Researcher: The target is a toxin from a Gammaproteobacteria bacterium: MKGDGGGDQGDGKGESRSVKWRITVPARRDLAGIWPYTQLRWNAGQADRYLDLLTARIVWLAGNKNLWIVRDDIRDGLFCYGEGRHRIFFTETSGVLTVVRVLHERMDIKRYVK

The starting nanobody, numbered sequentially along its chain, is: QVQLQESGGGLVQAGGSLRLSCAASGSLSDYRVLGWYRQAPGKQRELVAVIAGERTMYADSVKGRFTISRDNAKNTVYLQMDSLRPEDTAVYYCNAILKSRMGEDYWGQGTQVTVSS

Predicted structure:
Amino acid sequence: MKGDGGGDQGDGKGESRSVKWRITVPARRDLAGIWPYTQLRWNAGQADRYLDLLTARIVWLAGNKNLWIVRDDIRDGLFCYGEGRHRIFFTETSGVLTVVRVLHERMDIKRYVK
Amino acid sequence: QVQLQESGGGLVQAGGSLRLSCAASGSLSDYRVLGWYRQAPGKQRELVAVIAGERTMYADSVKGRFTISRDNAKNTVYLQMDSLRPEDTAVYYCNAILKSRMGEDYWGQGTQVTVSS
Repeated sequence: MKGDGGGDQGDGKGESRSVKWRITVPARRDLAGIWPYTQLRWNAGQADRYLDLLTARIVWLAGNKNLWIVRDDIRDGLFCYGEGRHRIFFTETSGVLTVVRVLHERMDIKRYVK
Repeated sequence: QVQLQESGGGLVQAGGSLRLSCAASGSLSDYRVLGWYRQAPGKQRELVAVIAGERTMYADSVKGRFTISRDNAKNTVYLQMDSLRPEDTAVYYCNAILKSRMGEDYWGQGTQVTVSS
């Protein structure tokens, strides 16, 4: 019984609790563009609710690795998850979930994901 | 700056109820996502519930027993915990994401919940 809180993890899963998350500059630009598009298409209230939904999903993905869909067919180490009309693309390294793009479902994924 | 203060923790017998509060600085309309996490001794921190606008999401382990809600007039987010079990024993943390800074989150200091059998 010598797992310790400091040196090794001791639980057999190899990860700590919820992974941290961050959003790259390109992904922040993707998200920033969604609001005015949605506002013009519908209204400001629906744009806020949609951004709420997308952001809540990013938070949930960081806490729930079982939801991650592997997309190594596009790029080694890439994952995705669909929410609403968008797909959230992300990678994970050393316990940090990094959102790399948030693309509309009809966009050519290979053209915009690197 | 963003300040989050949890309260309402304490000792409760299994089967009991407790309501946690998270007082947030500013207006709740400034926040995109608010949530509750918990961490038991020697265990990994886990996501318990989130609220974003009208949407809520719950961990399977608490669904049906816990309810996240918000009171915009009091700038407070709540976690109502019913049918408590000893495995719910943990420090509970409030977490928030601002609408203006989607790449950052903020944490409260935590409140201890202890459920005795």

Modeller: The structures and binding effects here, however plausible, are computed rather than measured.

Researcher: The first variant changes the binder's Y to D at position 58 and M to L at 102. Y58 grazes target W60, while M102, in CDR3, rests against target L31 and L51. Is the pair deleterious to binding?

Modeller: No, it is predicted to be advantageous and becomes the template for further mutations. D58 still grazes W60, and L102 keeps only L31. Binder D105 gains a hydrogen bond to the target's D4 backbone, which may help, though binder R55 approaches the like-charged target R57. Neither mutation can be credited alone.

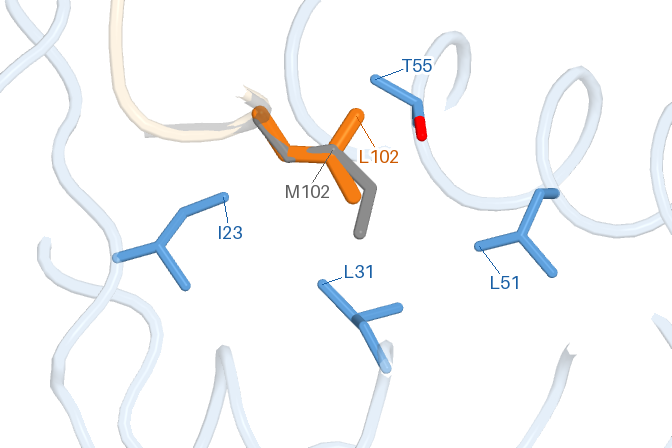
M to L at 102 is shown near target L31 and L51, with the old side chain gray, the new orange and target residues blue. Each close-up shows one of several predicted models, with close polar atoms joined by dashes; the description keeps to bonds found in a majority of the models.

Researcher: In CDR1, R32 forms salt bridges with target D48 and D52, hydrogen-bonds to D48's backbone and lies against L51, D52 and T55. Binder E104 touches target M1. Does R to M at 32 with E to D at 104 damage binding?

Modeller: It does; predicted binding suffers greatly, and no reliable complex emerges. Losing a positive charge beside two aspartates is a likely contributor.

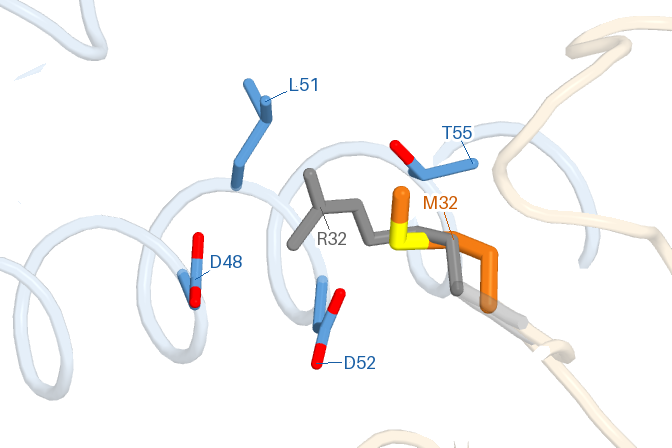
R to M at 32 is shown with target D48, L51, D52 and T55.

Researcher: Take V to Y at 33 with R to M at 55. V33 touches target T55 and A56; R55, in CDR2, touches target L53 and pairs with E83. Stronger or weaker?

Modeller: Much weaker in the prediction, with no dependable placement. Tyrosine may crowd the target helix, and methionine cannot keep the salt bridge.

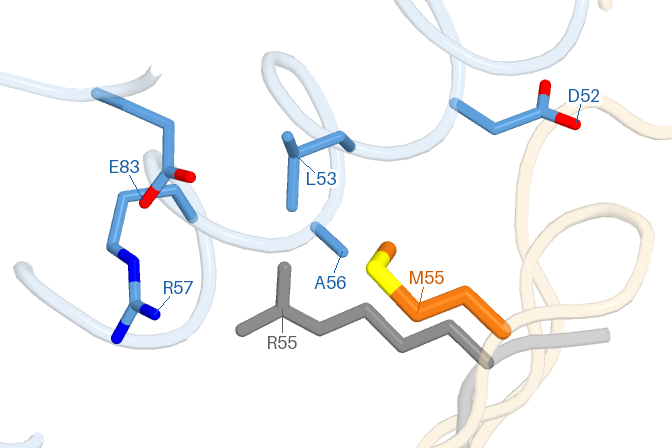
R to M at 55 is shown near target L53, R57 and E83.

Researcher: Is R to H at 32 alone, replacing the partner of target D48 and D52, an upgrade over the template?

Modeller: No, it's a predicted downgrade. Histidine touches target L51 and T55 and hydrogen-bonds to D52, but loses the salt bridges and backbone bond. Arginine's reach and charge seem to suit this acidic patch.

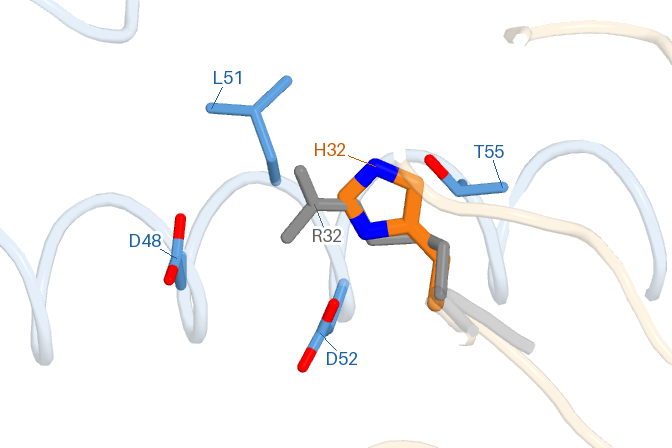
R to H at 32 is shown with target D48, L51, D52 and T55.

Researcher: I only have budget for improvements. CDR2 residues G53 and D58 skim target D52 and W60, respectively. Does G to L at 53 with D to N at 58 qualify?

Modeller: It doesn't; computed binding drops sharply, leaving no trustworthy arrangement. Leucine may be too bulky and greasy beside the aspartate, though its effect isn't isolated.

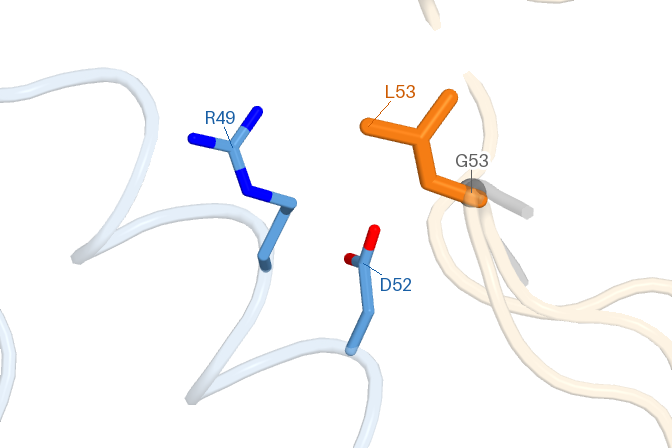
G to L at 53 is shown near target R49 and D52.

Researcher: Binder M57 lies against target A56, R57 and W60, while G103 brushes target M1, K2, G3 and W21. Is M to F at 57 with G to F at 103 deleterious?

Modeller: Yes, deleterious as modelled. F57 keeps the same partners and F103 reaches target I23, L31, T55 and I58. However, binder L102, D105 and W107 lose their packing against target L31, G3 and D4, respectively, so the ring at 103 may displace useful neighbours.

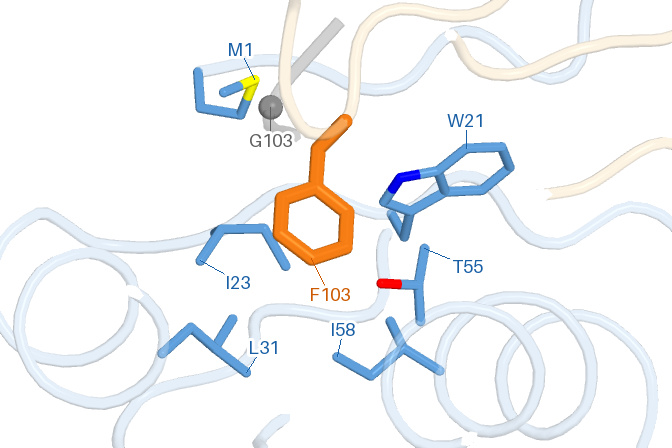
G to F at 103 is shown among target I23, L31, T55 and I58.

Researcher: Binder A52 sits against target D52, and D58 skims target W60. Assess whether A to K at 52 with D to N at 58 damages binding.

Modeller: It does; expected binding suffers badly, with no convincing complex. Lysine complements aspartate in charge, but there may be room only for a small residue.

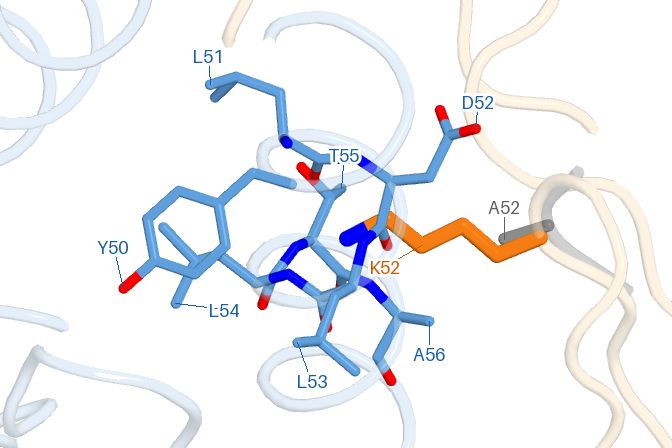
A to K at 52 is overlaid on the earlier design's pose near target D52, L53 and A56.

Researcher: In CDR3, I97 contacts target W21 and T55. With I to V at 97, is binding stronger or weaker?

Modeller: Stronger, by prediction, and this becomes the template. Valine keeps W21 and gives up T55. Being one carbon smaller may ease the fit, but the contacts alone don't explain the gain.

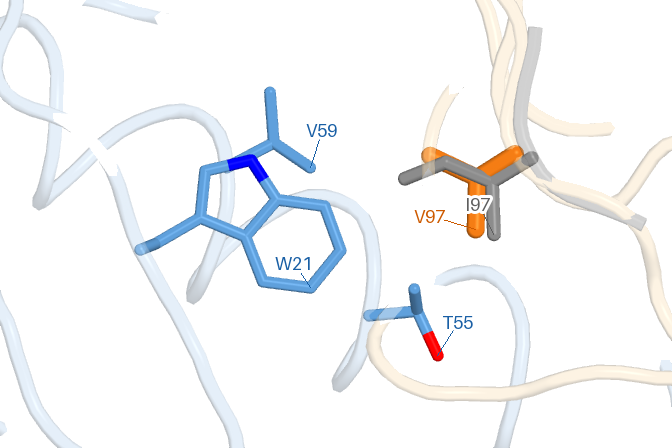
I to V at 97 is shown with target W21, T55 and V59.

Researcher: Binder R32 pairs with target D48 and D52, and V33 meets target T55 and A56. Is R to K at 32 with V to P at 33 an upgrade?

Modeller: No, it's a steep predicted downgrade, without a credible binding mode. Lysine keeps the charge but lacks arginine's forked hydrogen-bonding group, and proline may distort the backbone. Either could be responsible.

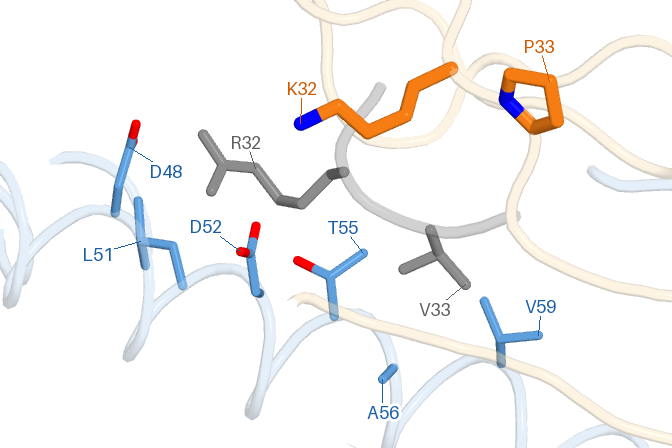
R to K at 32 and V to P at 33 are overlaid on the earlier pose near target D48, D52, T55 and A56.

Researcher: Does R to L at 32 with D to I at 105 qualify for my budget? R32 holds those same aspartates; D105 touches target G3 and W21 and bonds to D4's backbone.

Modeller: It doesn't; modelled binding falls a long way, and the placement is uncertain. Neither hydrocarbon side chain can make the former polar bonds, which probably matters.

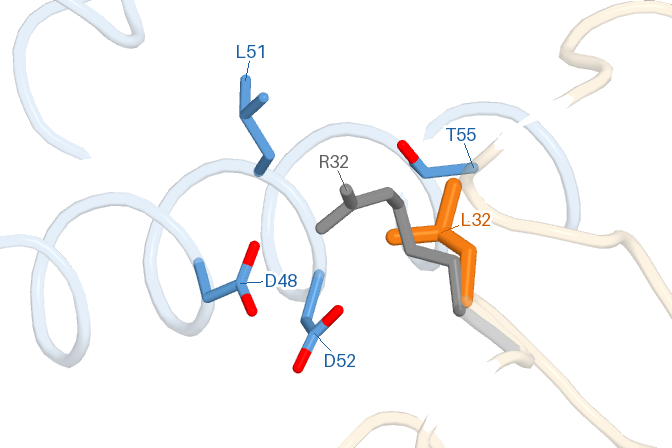
R to L at 32 is overlaid on the earlier pose beside target D48 and D52.

Researcher: Binder R55 contacts target L53 and E83, and L102 touches target L31. Is R to Y at 55 with L to Y at 102 deleterious?

Modeller: Yes, it is predicted to be. Y55 meets target D52 and L53, while Y102 spreads across target I23, L31 and T55. The added packing may not repay the lost salt bridge to E83.

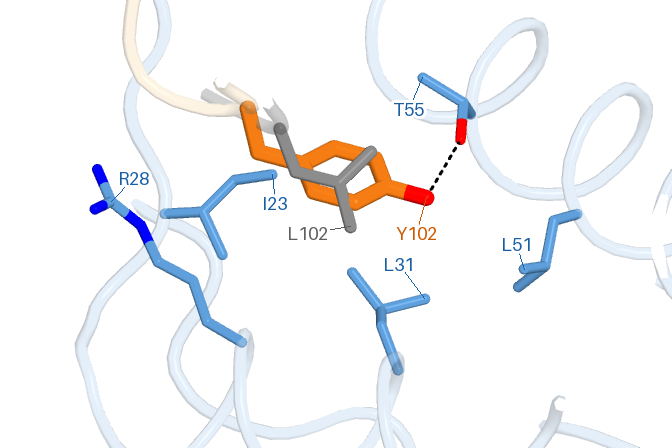
L to Y at 102 is shown among target I23, L31 and T55.

Researcher: Assess whether R to Y at 32 with V back to I at 97 damages binding. R32 engages the target's acidic patch, and V97 touches its W21.

Modeller: It does; computed binding suffers severely, with no reliable structure to inspect. Both may contribute, since the charge at 32 disappears and isoleucine already compares poorly with valine.

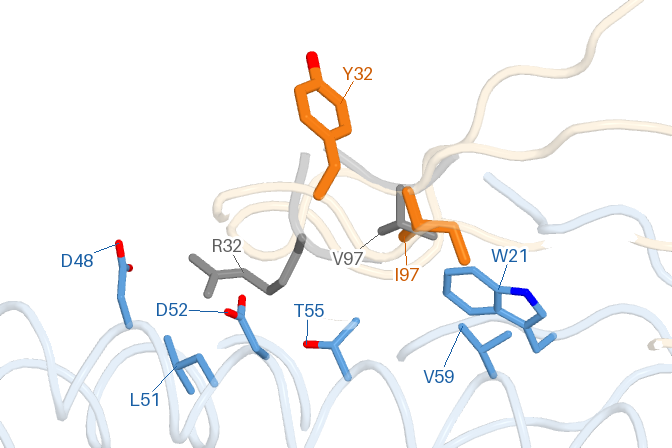
R to Y at 32 and V to I at 97 are overlaid on the earlier pose near target W21, D48 and D52.

Researcher: Binder A52 touches target D52, and D105 contacts target G3, D4 and W21. For A to R at 52 with D to K at 105, stronger or weaker?

Modeller: Far weaker as predicted, with no settled placement. A long residue at 52 may again crowd the helix, and reversing the charge at 105 could add to the cost.

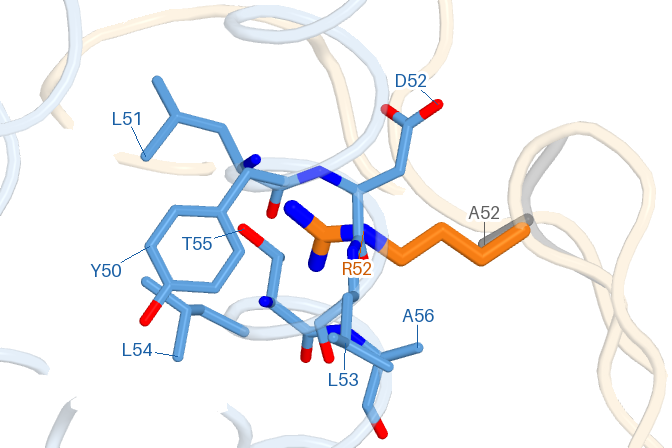
A to R at 52 is overlaid on the earlier pose near target D52, L53 and A56.

Researcher: Is R to Q at 55 with V to W at 97 an upgrade? R55 pairs with target E83, and V97 rests on target W21.

Modeller: No, it's a large computed downgrade, and the complex is unreliable. Tryptophan probably overfills a site that suits valine, while glutamine gives up the charge facing E83.

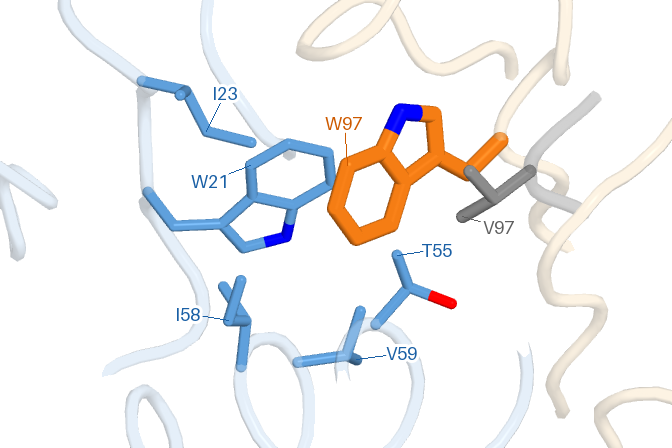
V to W at 97 is shown among target W21, T55 and V59.

Researcher: Binder G53 skims target D52, and E54 has no steady partner. Does G to S at 53 with E to D at 54 earn a place in my budget?

Modeller: It qualifies; predicted binding goes up, making this the template. S53 hydrogen-bonds to target D52, and D54 grazes target R49. The binder shifts, its R32 losing the salt bridge to target D48 and its M57 losing target R57. The new bond may outweigh those losses, but neither mutation is isolated.

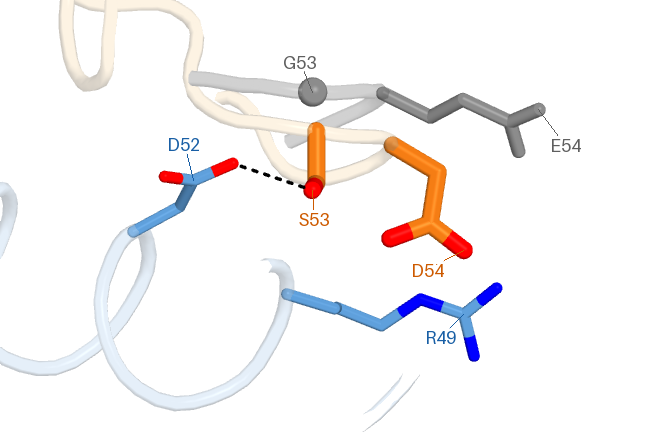
G to S at 53 and E to D at 54 are shown with target R49 and D52.

Researcher: Binder D58 brushes target W60, and G103 lightly meets target W21 and I23. Is D to S at 58 with G to A at 103 deleterious?

Modeller: No, it is predicted to be about neutral, so the template stays. S58 still brushes W60, A103 reaches target R28 and binder Q44 gains target S16, but binder S53 loses its hydrogen bond. These changes may cancel.

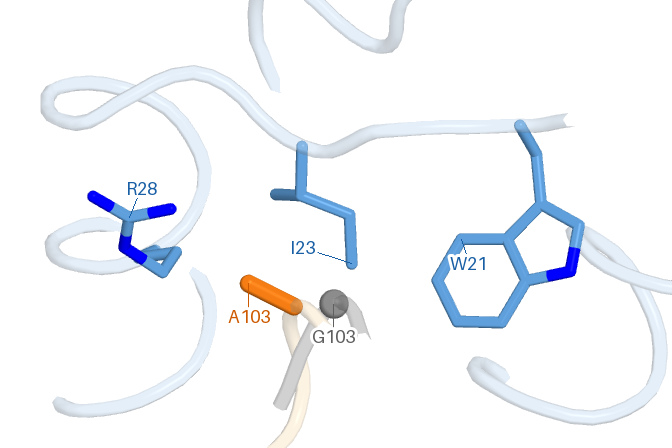
G to A at 103 is shown near target W21, I23 and R28.

Researcher: Binder S53 bonds to target D52, while D58 grazes target W60. Does S to R at 53 with D to Y at 58 damage binding?

Modeller: It does; modelled binding suffers. R53 forms a salt bridge with target D52 and lies against R49, Y58 grazes W60, and the binder shifts. Bulk at 53 may disturb the fit despite the new charge pair.

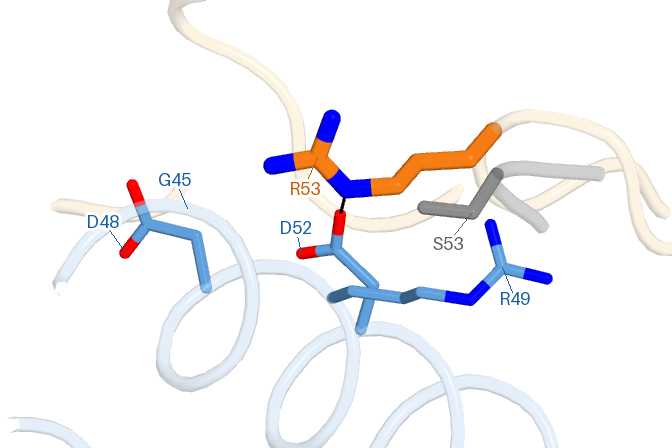
S to R at 53 is shown near target D48, R49 and D52.

Researcher: Which design is best overall?

Modeller: The template carrying S53, D54, D58, V97 and L102 is predicted to bind far better than the start, with a confidently modelled interface: QVQLQESGGGLVQAGGSLRLSCAASGSLSDYRVLGWYRQAPGKQRELVAVIASDRTMDADSVKGRFTISRDNAKNTVYLQMDSLRPEDTAVYYCNAVLKSRLGEDYWGQGTQVTVSS

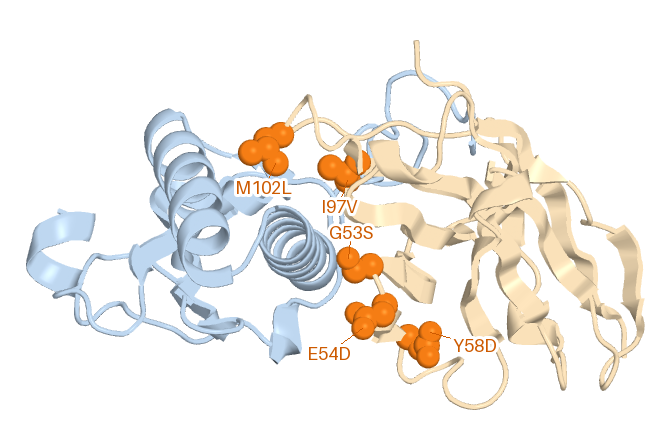
The final complex shows the target in pale blue and the binder in pale orange, with side chains that differ from the start as orange spheres.

Researcher: What does this target want from a binder?

Modeller: The predictions favor polar partners for its acidic helix: binder R32 and S53 at target D52, and binder K99 at target D48. Every variant replacing R32 fares worse, though only histidine appears alone. Keeping binder R55 opposite target E83, and D105 beside target W21, also looks preferable, on evidence from paired mutations.

For packing, they favor modest hydrophobic side chains: V97 against target W21, L102 against target L31, and V33 against target T55 and A56. Binder L47, V50 and M57 cover target W60.

They lean against long side chains at binder positions 52 and 53, tyrosine or proline at 33, and large rings at 97 or 103, although each comes with a second mutation. Extra contacts alone are a poor guide to predicted binding here.